How does a protein grip a surface where greasy and polar groups lie side by side? The target here, a DUF4258 domain-containing protein, offers strands and loops that mix aromatic rings and leucines with asparagines and positive charges. A binder must cover the nonpolar patches without stranding polar groups away from water.

The target sequence is: MIYFQVKTPLGFFVSTTRAYWNRIITLKHPSMRGSEDNVQKTLSYPDEIRRSRQDKNVLLFYKRYGSIFICVVIRWHNNRGFIITTYKTTKIKEGESIWQK

The starting binder, a nanobody, is: QVQLVESGGGLVQAGGSLRLSCAASESLSKQLTYGWFRQAPGPEREFVATINLVFDKTYYRNSVKGRFTISRDNAKNTVYLQMNNMKPEDTAVYYCAATRTLTRDKAEEFAYWGQGTQVTVSS

A model of the two together, with the target as the first chain:
């Protein structure tokens, strides 16, 4: 069951389920609790998108929010994306840039 | 904006081969999807082949699968269409196209277009 879904500037939709979002905020990155709107904005209006050097099917969406970035990590499959994880960071270090605002 | 220039068109006998080239005025990495479309006499450009450069996924019109191959050479900023076992029905003006989205086969989703190159297959 889809919790939220947004269209990215790359032309495909990215989604997550409530169960998987709860896993992110309880097990992976508790600091992202309550950040659903910012995650959706990061996917819809990123400053930069990178492809992971470690997994060719993974894209990283970055958007600046003041002194930090929100990164949303997604797996692309069959012209759809699924959120793997999301977190706050001060620097963009991973991946090869494939898209910039 | 990117300029696309096709070359390699011409006359070929049925069963023959041609290789089309699409030279981009900038690095191929500036776009995410490149493709070939064709227009025979009639109103619409027909999808032939596309390549998604992010995931190296290729898509082909059913009637050309196994005969045509899309590829790229990043060092030369060029996309190719190798056309083998050509048939009279392949006769058309072939267009190279590019866009900053991950798309498969819809002409309206492509932002940049070349001027086209004529391919004629004689029986």
């Amino acid at each position: 069951m889809i919790y939220f879904q947004v269209k990215t500037p790359l032309g495909f939709f990215v989604s997550t389920t409530r169960a998987y979002w709860n896993r992110i905020i309880t097990l992976k990155h508790p600091s992202m609790r309550g950040s659903e709107d910012n995650v959706q904005k990061t996917l819809s209006y990123p400053d930069e998108i990178r492809r992971s050097r470690q997994d060719k099917n993974v894209l990283l969406f970055y958007k600046r929010y003041g002194s930090i970035f929100i990164c949303v990590v997604i797996r692309w499959h069959n012209n759809r994306g699924f959120i793997i994880t999301t977190y706050k960071t001060t620097k963009i270090k991973e991946g090869e840039s494939i898209w910039q605002k | 904006q990117v300029q696309l220039v096709e070359s390699g068109g011409g006359l070929v006998q049925a069963g023959g081969s041609l290789r089309l080239s699409c030279a981009a005025s900038e690095s191929l990495s500036k776009q995410l999807t490149y493709g070939w479309f064709r227009q025979a006499p009639g109103p619409e450009r027909e999808f032939v082949a596309t390549i998604n450069l992010v995931f190296d996924k290729t898509y082909y019109r059913n009637s050309v699968k196994g005969r045509f191959t899309i590829s790229r050479d990043n060092a030369k900023n060029t996309v190719y269409l190798q056309m083998n076992n050509m048939k009279p029905e392949d006769t058309a003006v072939y267009y190279c196209a590019a866009t900053r989205t991950l798309t498969r086969d819809k002409a309206e989703e492509f932002a940049y277009w070349g001027q086209g190159t004529q391919v004629t297959v004689s029986s």

Residues are numbered sequentially along each chain, with no antibody numbering scheme. All structures and binding effects here are computed, not measured, and may be mistaken.

Each candidate is made from the working design, the best so far, and compared with it. Substitutions are always in the binder, within its CDR loops.

Q: What happens when Lys57 in CDR2 goes to Trp and Thr101 in CDR3 goes to Ser?

A: The candidate is predicted to bind far worse, and has no reliable placement on the target. Lys57 lies against target Trp76, and Thr101 against target Leu10. The bulky indole may not fit, or serine may miss threonine's methyl group; the pair cannot tell us which.

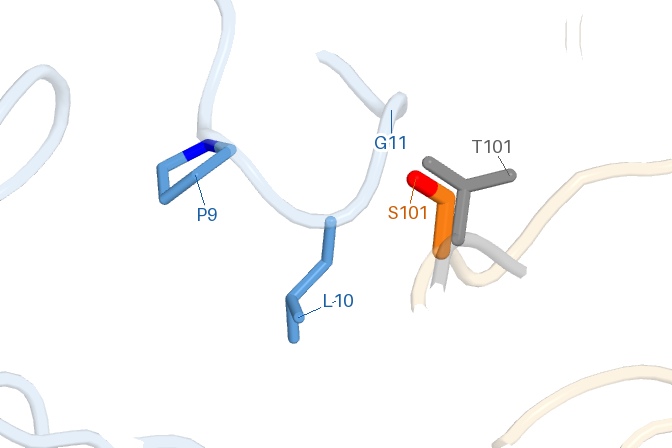
Thr101 to Ser beside target Pro9, Leu10 and Gly11, with the old side chain gray, the new one orange and target residues blue. Dashes in these pictures mark polar contacts in a single prediction; some don't hold up in repeat predictions, and the text doesn't count them.

Q: How about Phe55 to Ile in CDR2, with Arg100 to Ile in CDR3?

A: This comes out far behind in the prediction, with no dependable pose. The Phe55 ring rests on target Lys56, Asn57, Leu59 and Trp76, a spread that a smaller, branched side chain may not cover. Isoleucine also cannot make Arg100's hydrogen bond to the backbone of target Gln100.

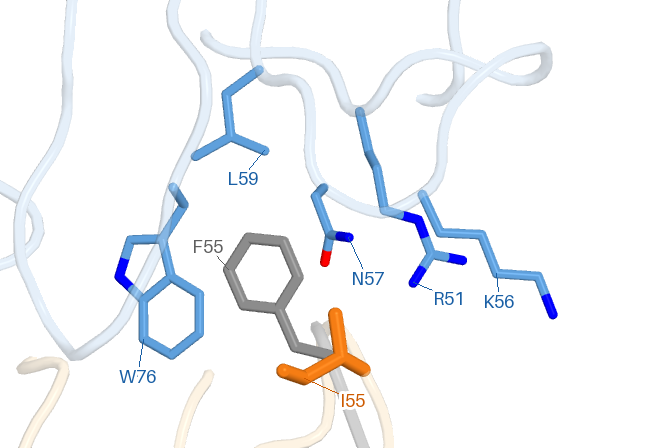
Phe55 to Ile, laid onto the earlier pose, near target Lys56, Asn57, Leu59 and Trp76.

Q: And Val54 to Asp with Phe55 to Tyr, both in CDR2?

A: The pair ranks far worse, and its position is uncertain. Val54 touches target Ile98 and hydrogen-bonds through its backbone to target Arg51. Aspartate puts a charge beside that isoleucine, while tyrosine adds a hydroxyl to a ring with close neighbours. Either could be costly.

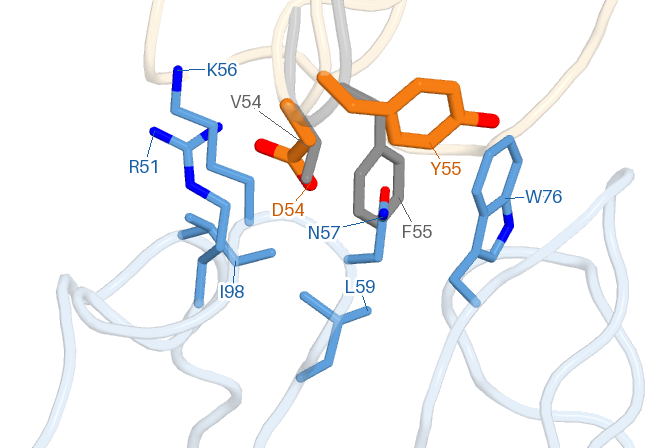
Val54 to Asp and Phe55 to Tyr, laid onto the earlier pose, near target Arg51, Leu59, Trp76 and Ile98.

Q: What follows from Asn52 to Phe in CDR2 and Leu102 to Met in CDR3?

A: The candidate is about level by the score, so the working design stays. Phe52 lies against target Trp76, which the asparagine only grazes. Met102 keeps the backbone hydrogen bond with target Leu10 and the contact with Phe12, but trades packing on Leu10 for Trp76. Gains and losses may cancel.

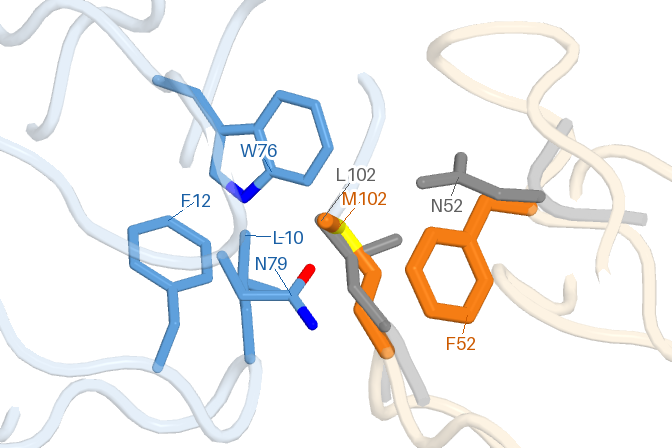
Leu102 to Met and Asn52 to Phe, with target Leu10, Phe12 and Trp76.

Q: What does Arg100 to Tyr do alone?

A: It is predicted to bind worse, and no trustworthy pose emerges. A stiff ring may be unable to replace the long, flexible arginine in reaching the backbone of target Gln100.

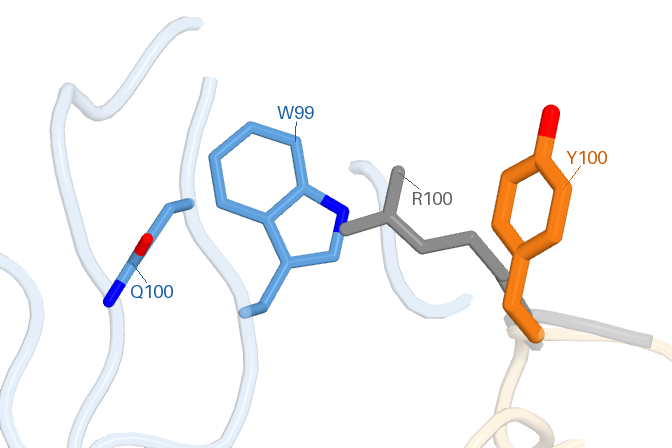
Arg100 to Tyr beside target Trp99 and Gln100.

Q: Suppose Leu32 in CDR1 goes to Phe, and Lys57 to Glu?

A: This candidate ranks better and becomes the working design. Leu32 only brushes target Leu10 and Ile98, whereas the larger Phe32 settles against Leu10 and Trp99. Glu57 stays against target Trp76 and adds a hydrogen bond to it, while binder Arg104 gains contact with target Asn79. Both substitutions look useful, but their shares are unknown.

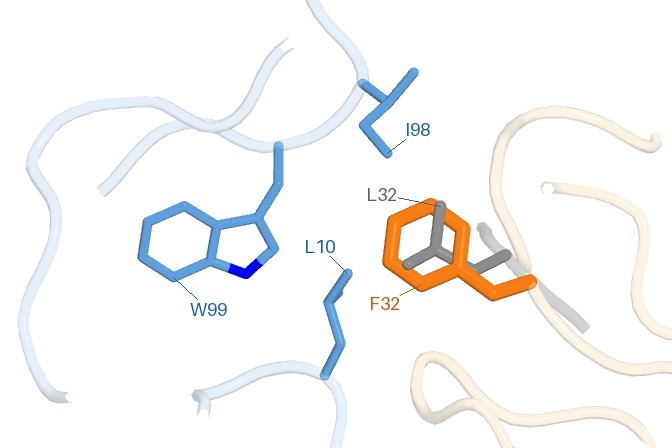
Leu32 to Phe among target Leu10, Ile98 and Trp99.

Q: What about Arg104 to Ile in CDR3?

A: It is inferior by the score. Isoleucine still touches target Asn79 but gives up arginine's hydrogen bond to target Asn78, and binder Thr101 loses contact with target Gly11. In this setting, nothing seems to repay those losses.

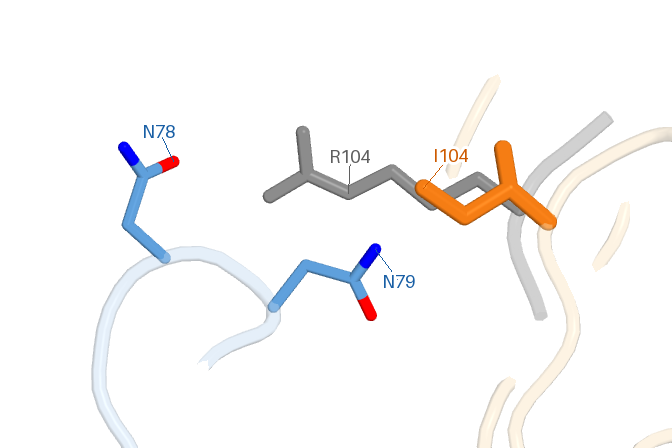
Arg104 to Ile next to target Asn78 and Asn79.

Q: How do Arg100 to Ser and Thr101 to Ser fare together?

A: They come out far behind in the prediction, without a settled pose. Arg100 now only skims the target, but Thr101 sits against target Leu10 and Gly11. Losing its methyl group is a plausible cause, though two serines might also loosen CDR3.

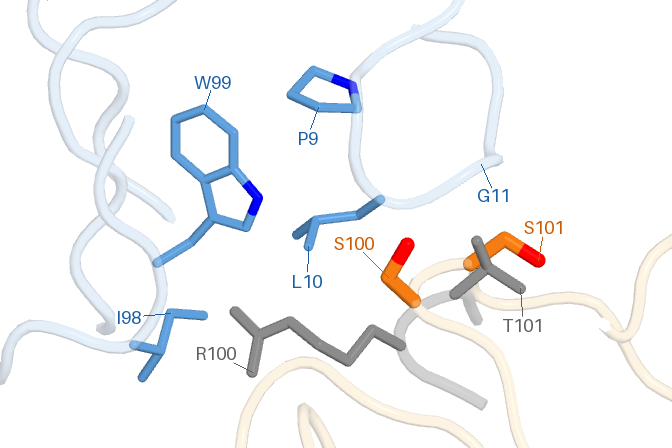
Thr101 to Ser and Arg100 to Ser, with target Pro9, Leu10, Gly11, Ile98 and Trp99.

Q: And Phe32 to Ser with Arg104 to Ile?

A: The candidate is predicted to bind far worse and cannot be placed reliably. Ile104 alone costs less, so serine probably deepens the loss. It is too small and polar to replace a ring lying on target Leu10 and Trp99.

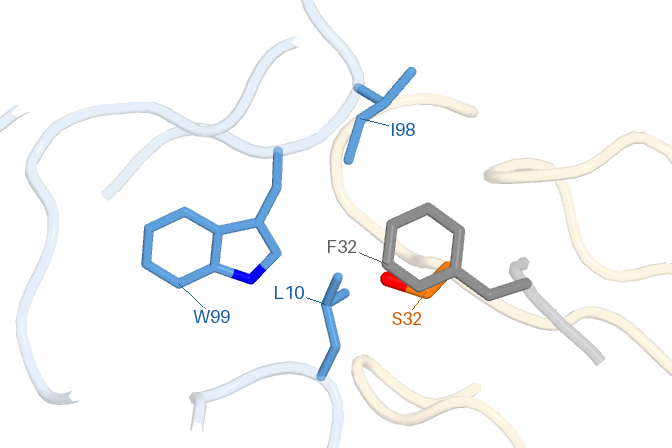
Phe32 to Ser near target Leu10, Ile98 and Trp99.

Q: What do Phe55 to Ile and Arg100 to Ile do in the current working design?

A: Again they rank far worse, with no dependable pose. Arg100 has little target contact to lose here, which points toward the loss of the Phe55 ring from target Leu59, Trp76 and their neighbours, without proving it.

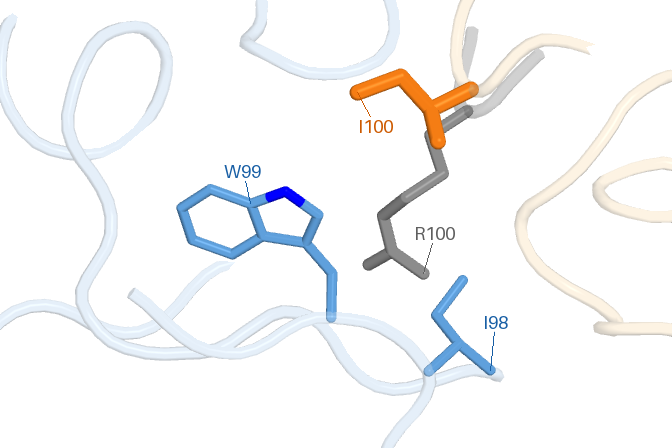
Arg100 to Ile, laid onto the earlier pose, near target Ile98 and Trp99.

Q: What of Phe55 to Arg with Arg104 to Ser?

A: This is far inferior by the score, and its placement is doubtful. Arginine would bring positive charge to where the ring meets target Lys56 and Leu59. Serine is probably too short for Arg104's contacts with target Asn78 and Asn79.

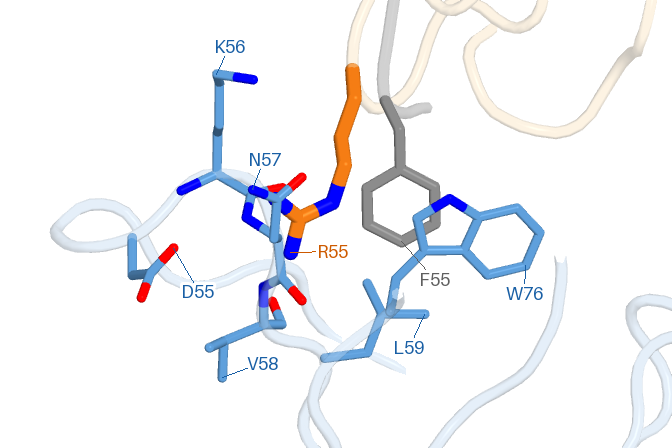
Phe55 to Arg, laid onto the earlier pose, near target Asp55, Lys56, Asn57, Leu59 and Trp76.

Q: How does Gln31 to Met in CDR1 turn out?

A: It comes out behind in the prediction. Neither side chain touches the target consistently. Binder Val54 loses contact with target Ile98, but the contacts do not explain why.

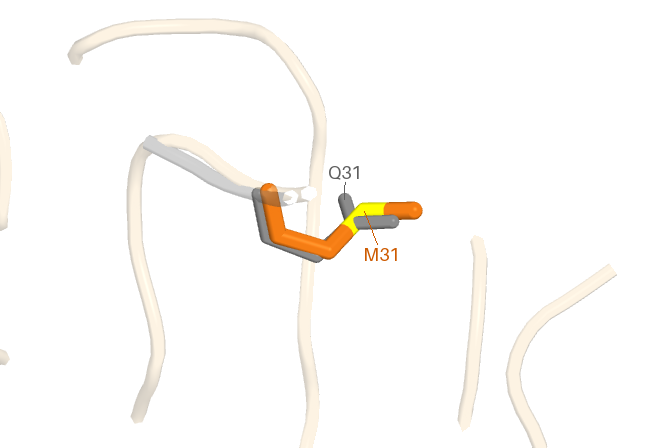
Gln31 to Met, with no target residue close enough to be drawn.

Q: And Thr101 to Ala?

A: It is predicted to bind far worse. Threonine fits against target Leu10 and Gly11, while alanine hardly reaches Leu10. This lone substitution suggests that threonine's branched shape matters, in keeping with both Ser101 candidates.

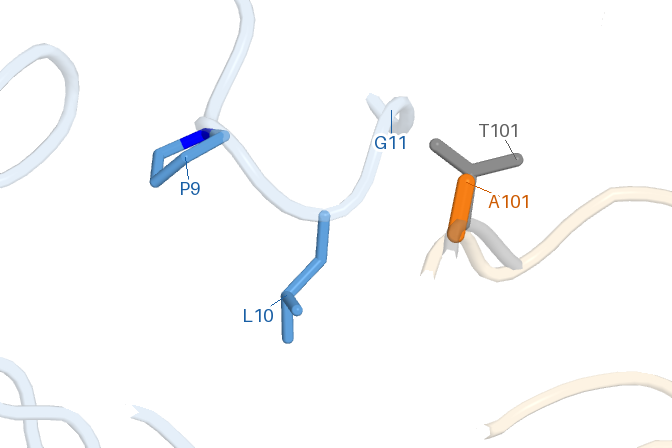
Thr101 to Ala beside target Pro9, Leu10 and Gly11.

Q: What happens when Leu102 to Met joins Arg104 to Ile?

A: The candidate is superior by the score and becomes the working design. Met102 keeps leucine's backbone bond with target Leu10 and its packing on Leu10, Phe12 and Trp76. Ile104 lies against target Asn78 and Asn79, without arginine's hydrogen bond.

CDR2 also rearranges. Binder Val54 and Phe55 gain packing on target Arg51, Phe55 leaves target Lys56, and Glu57 leaves target Trp76 to hydrogen-bond with target Asn57. Since Ile104 alone ranks worse, methionine makes the difference here, perhaps because its flexibility lets the loops reseat.

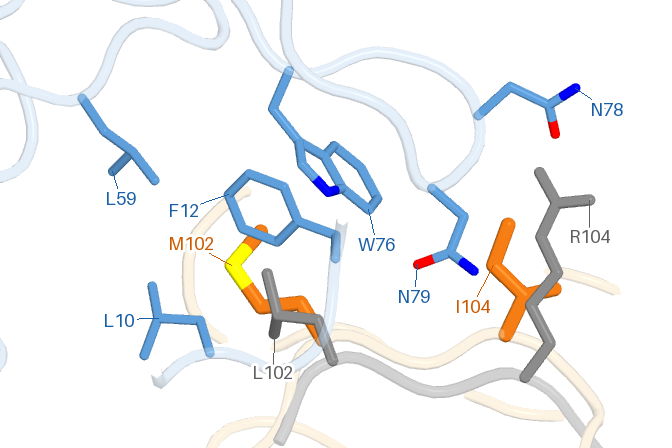
Leu102 to Met and Arg104 to Ile, with target Leu10, Phe12, Trp76, Asn78 and Asn79.

Q: What does Thr103 to Ile in CDR3 do?

A: It is predicted to bind better and is carried forward. Threonine scarcely meets target Asn79, while isoleucine nestles against target Gly11, Phe12 and Asn79, apparently filling spare room with nonpolar surface. Binder Asn52 and Ile104 also gain contact with target Trp76, and the Ile104 backbone bonds to Asn79.

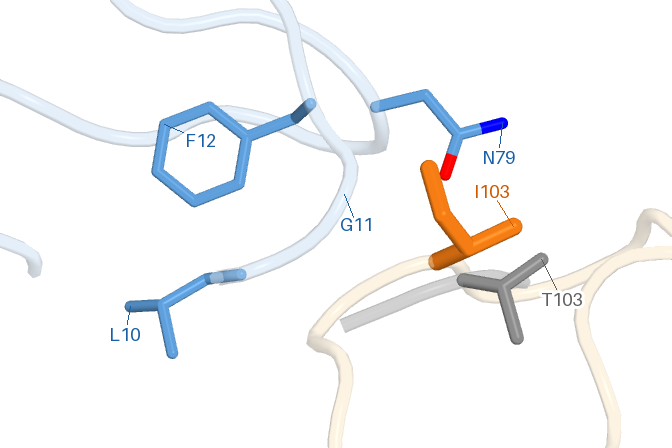
Thr103 to Ile among target Leu10, Gly11, Phe12 and Asn79.

Q: How about Leu53 to Ile with Phe55 to Pro in CDR2?

A: The pair ranks far worse and yields no credible pose. Leu53 just grazes target Arg51, whereas Phe55 spans target Arg51, Asn57, Val58, Leu59 and Trp76. Proline is the likelier culprit, since it removes the aromatic ring and constrains the backbone.

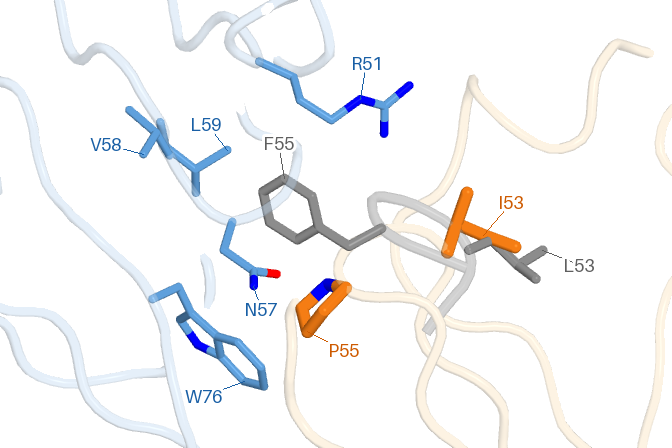
Phe55 to Pro and Leu53 to Ile, laid onto the earlier pose, near target Arg51, Asn57, Val58, Leu59 and Trp76.

The best design overall carries Leu32 to Phe, Lys57 to Glu, Leu102 to Met, Thr103 to Ile and Arg104 to Ile. It is predicted to bind far better than the start, with a confidently modelled interface.

Its sequence is: QVQLVESGGGLVQAGGSLRLSCAASESLSKQFTYGWFRQAPGPEREFVATINLVFDETYYRNSVKGRFTISRDNAKNTVYLQMNNMKPEDTAVYYCAATRTMIIDKAEEFAYWGQGTQVTVSS

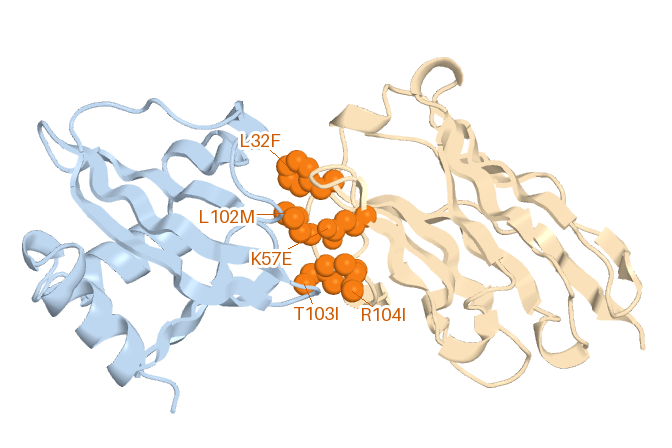
The final complex, with the target pale blue, the binder pale orange and side chains that differ from the start as orange spheres.

So what does this target want? The predictions favor aromatic rings at binder position 32, against target Leu10 and Trp99, and position 55, between target Arg51, Leu59 and Trp76. In CDR3 they favor Thr101 followed by a nonpolar run of Met102, Ile103 and Ile104, covering target Leu10, Gly11, Phe12, Trp76 and Asn79. Ile104 is favored only alongside Met102.

Hydrogen bonds complete the modelled fit. The backbones of binder Val54, Met102 and Ile104 meet target Arg51, Leu10 and Asn79 respectively, while binder Glu57 bonds to target Asn57 and binder Asp105 to target Asn79.

The predictions argue against shrinking binder Thr101 or Phe32, and against replacing Phe55, although the changes away from those two rings all come in pairs. They also favor keeping Arg100 and Gln31, a reminder that residues with little target contact are not necessarily free to change.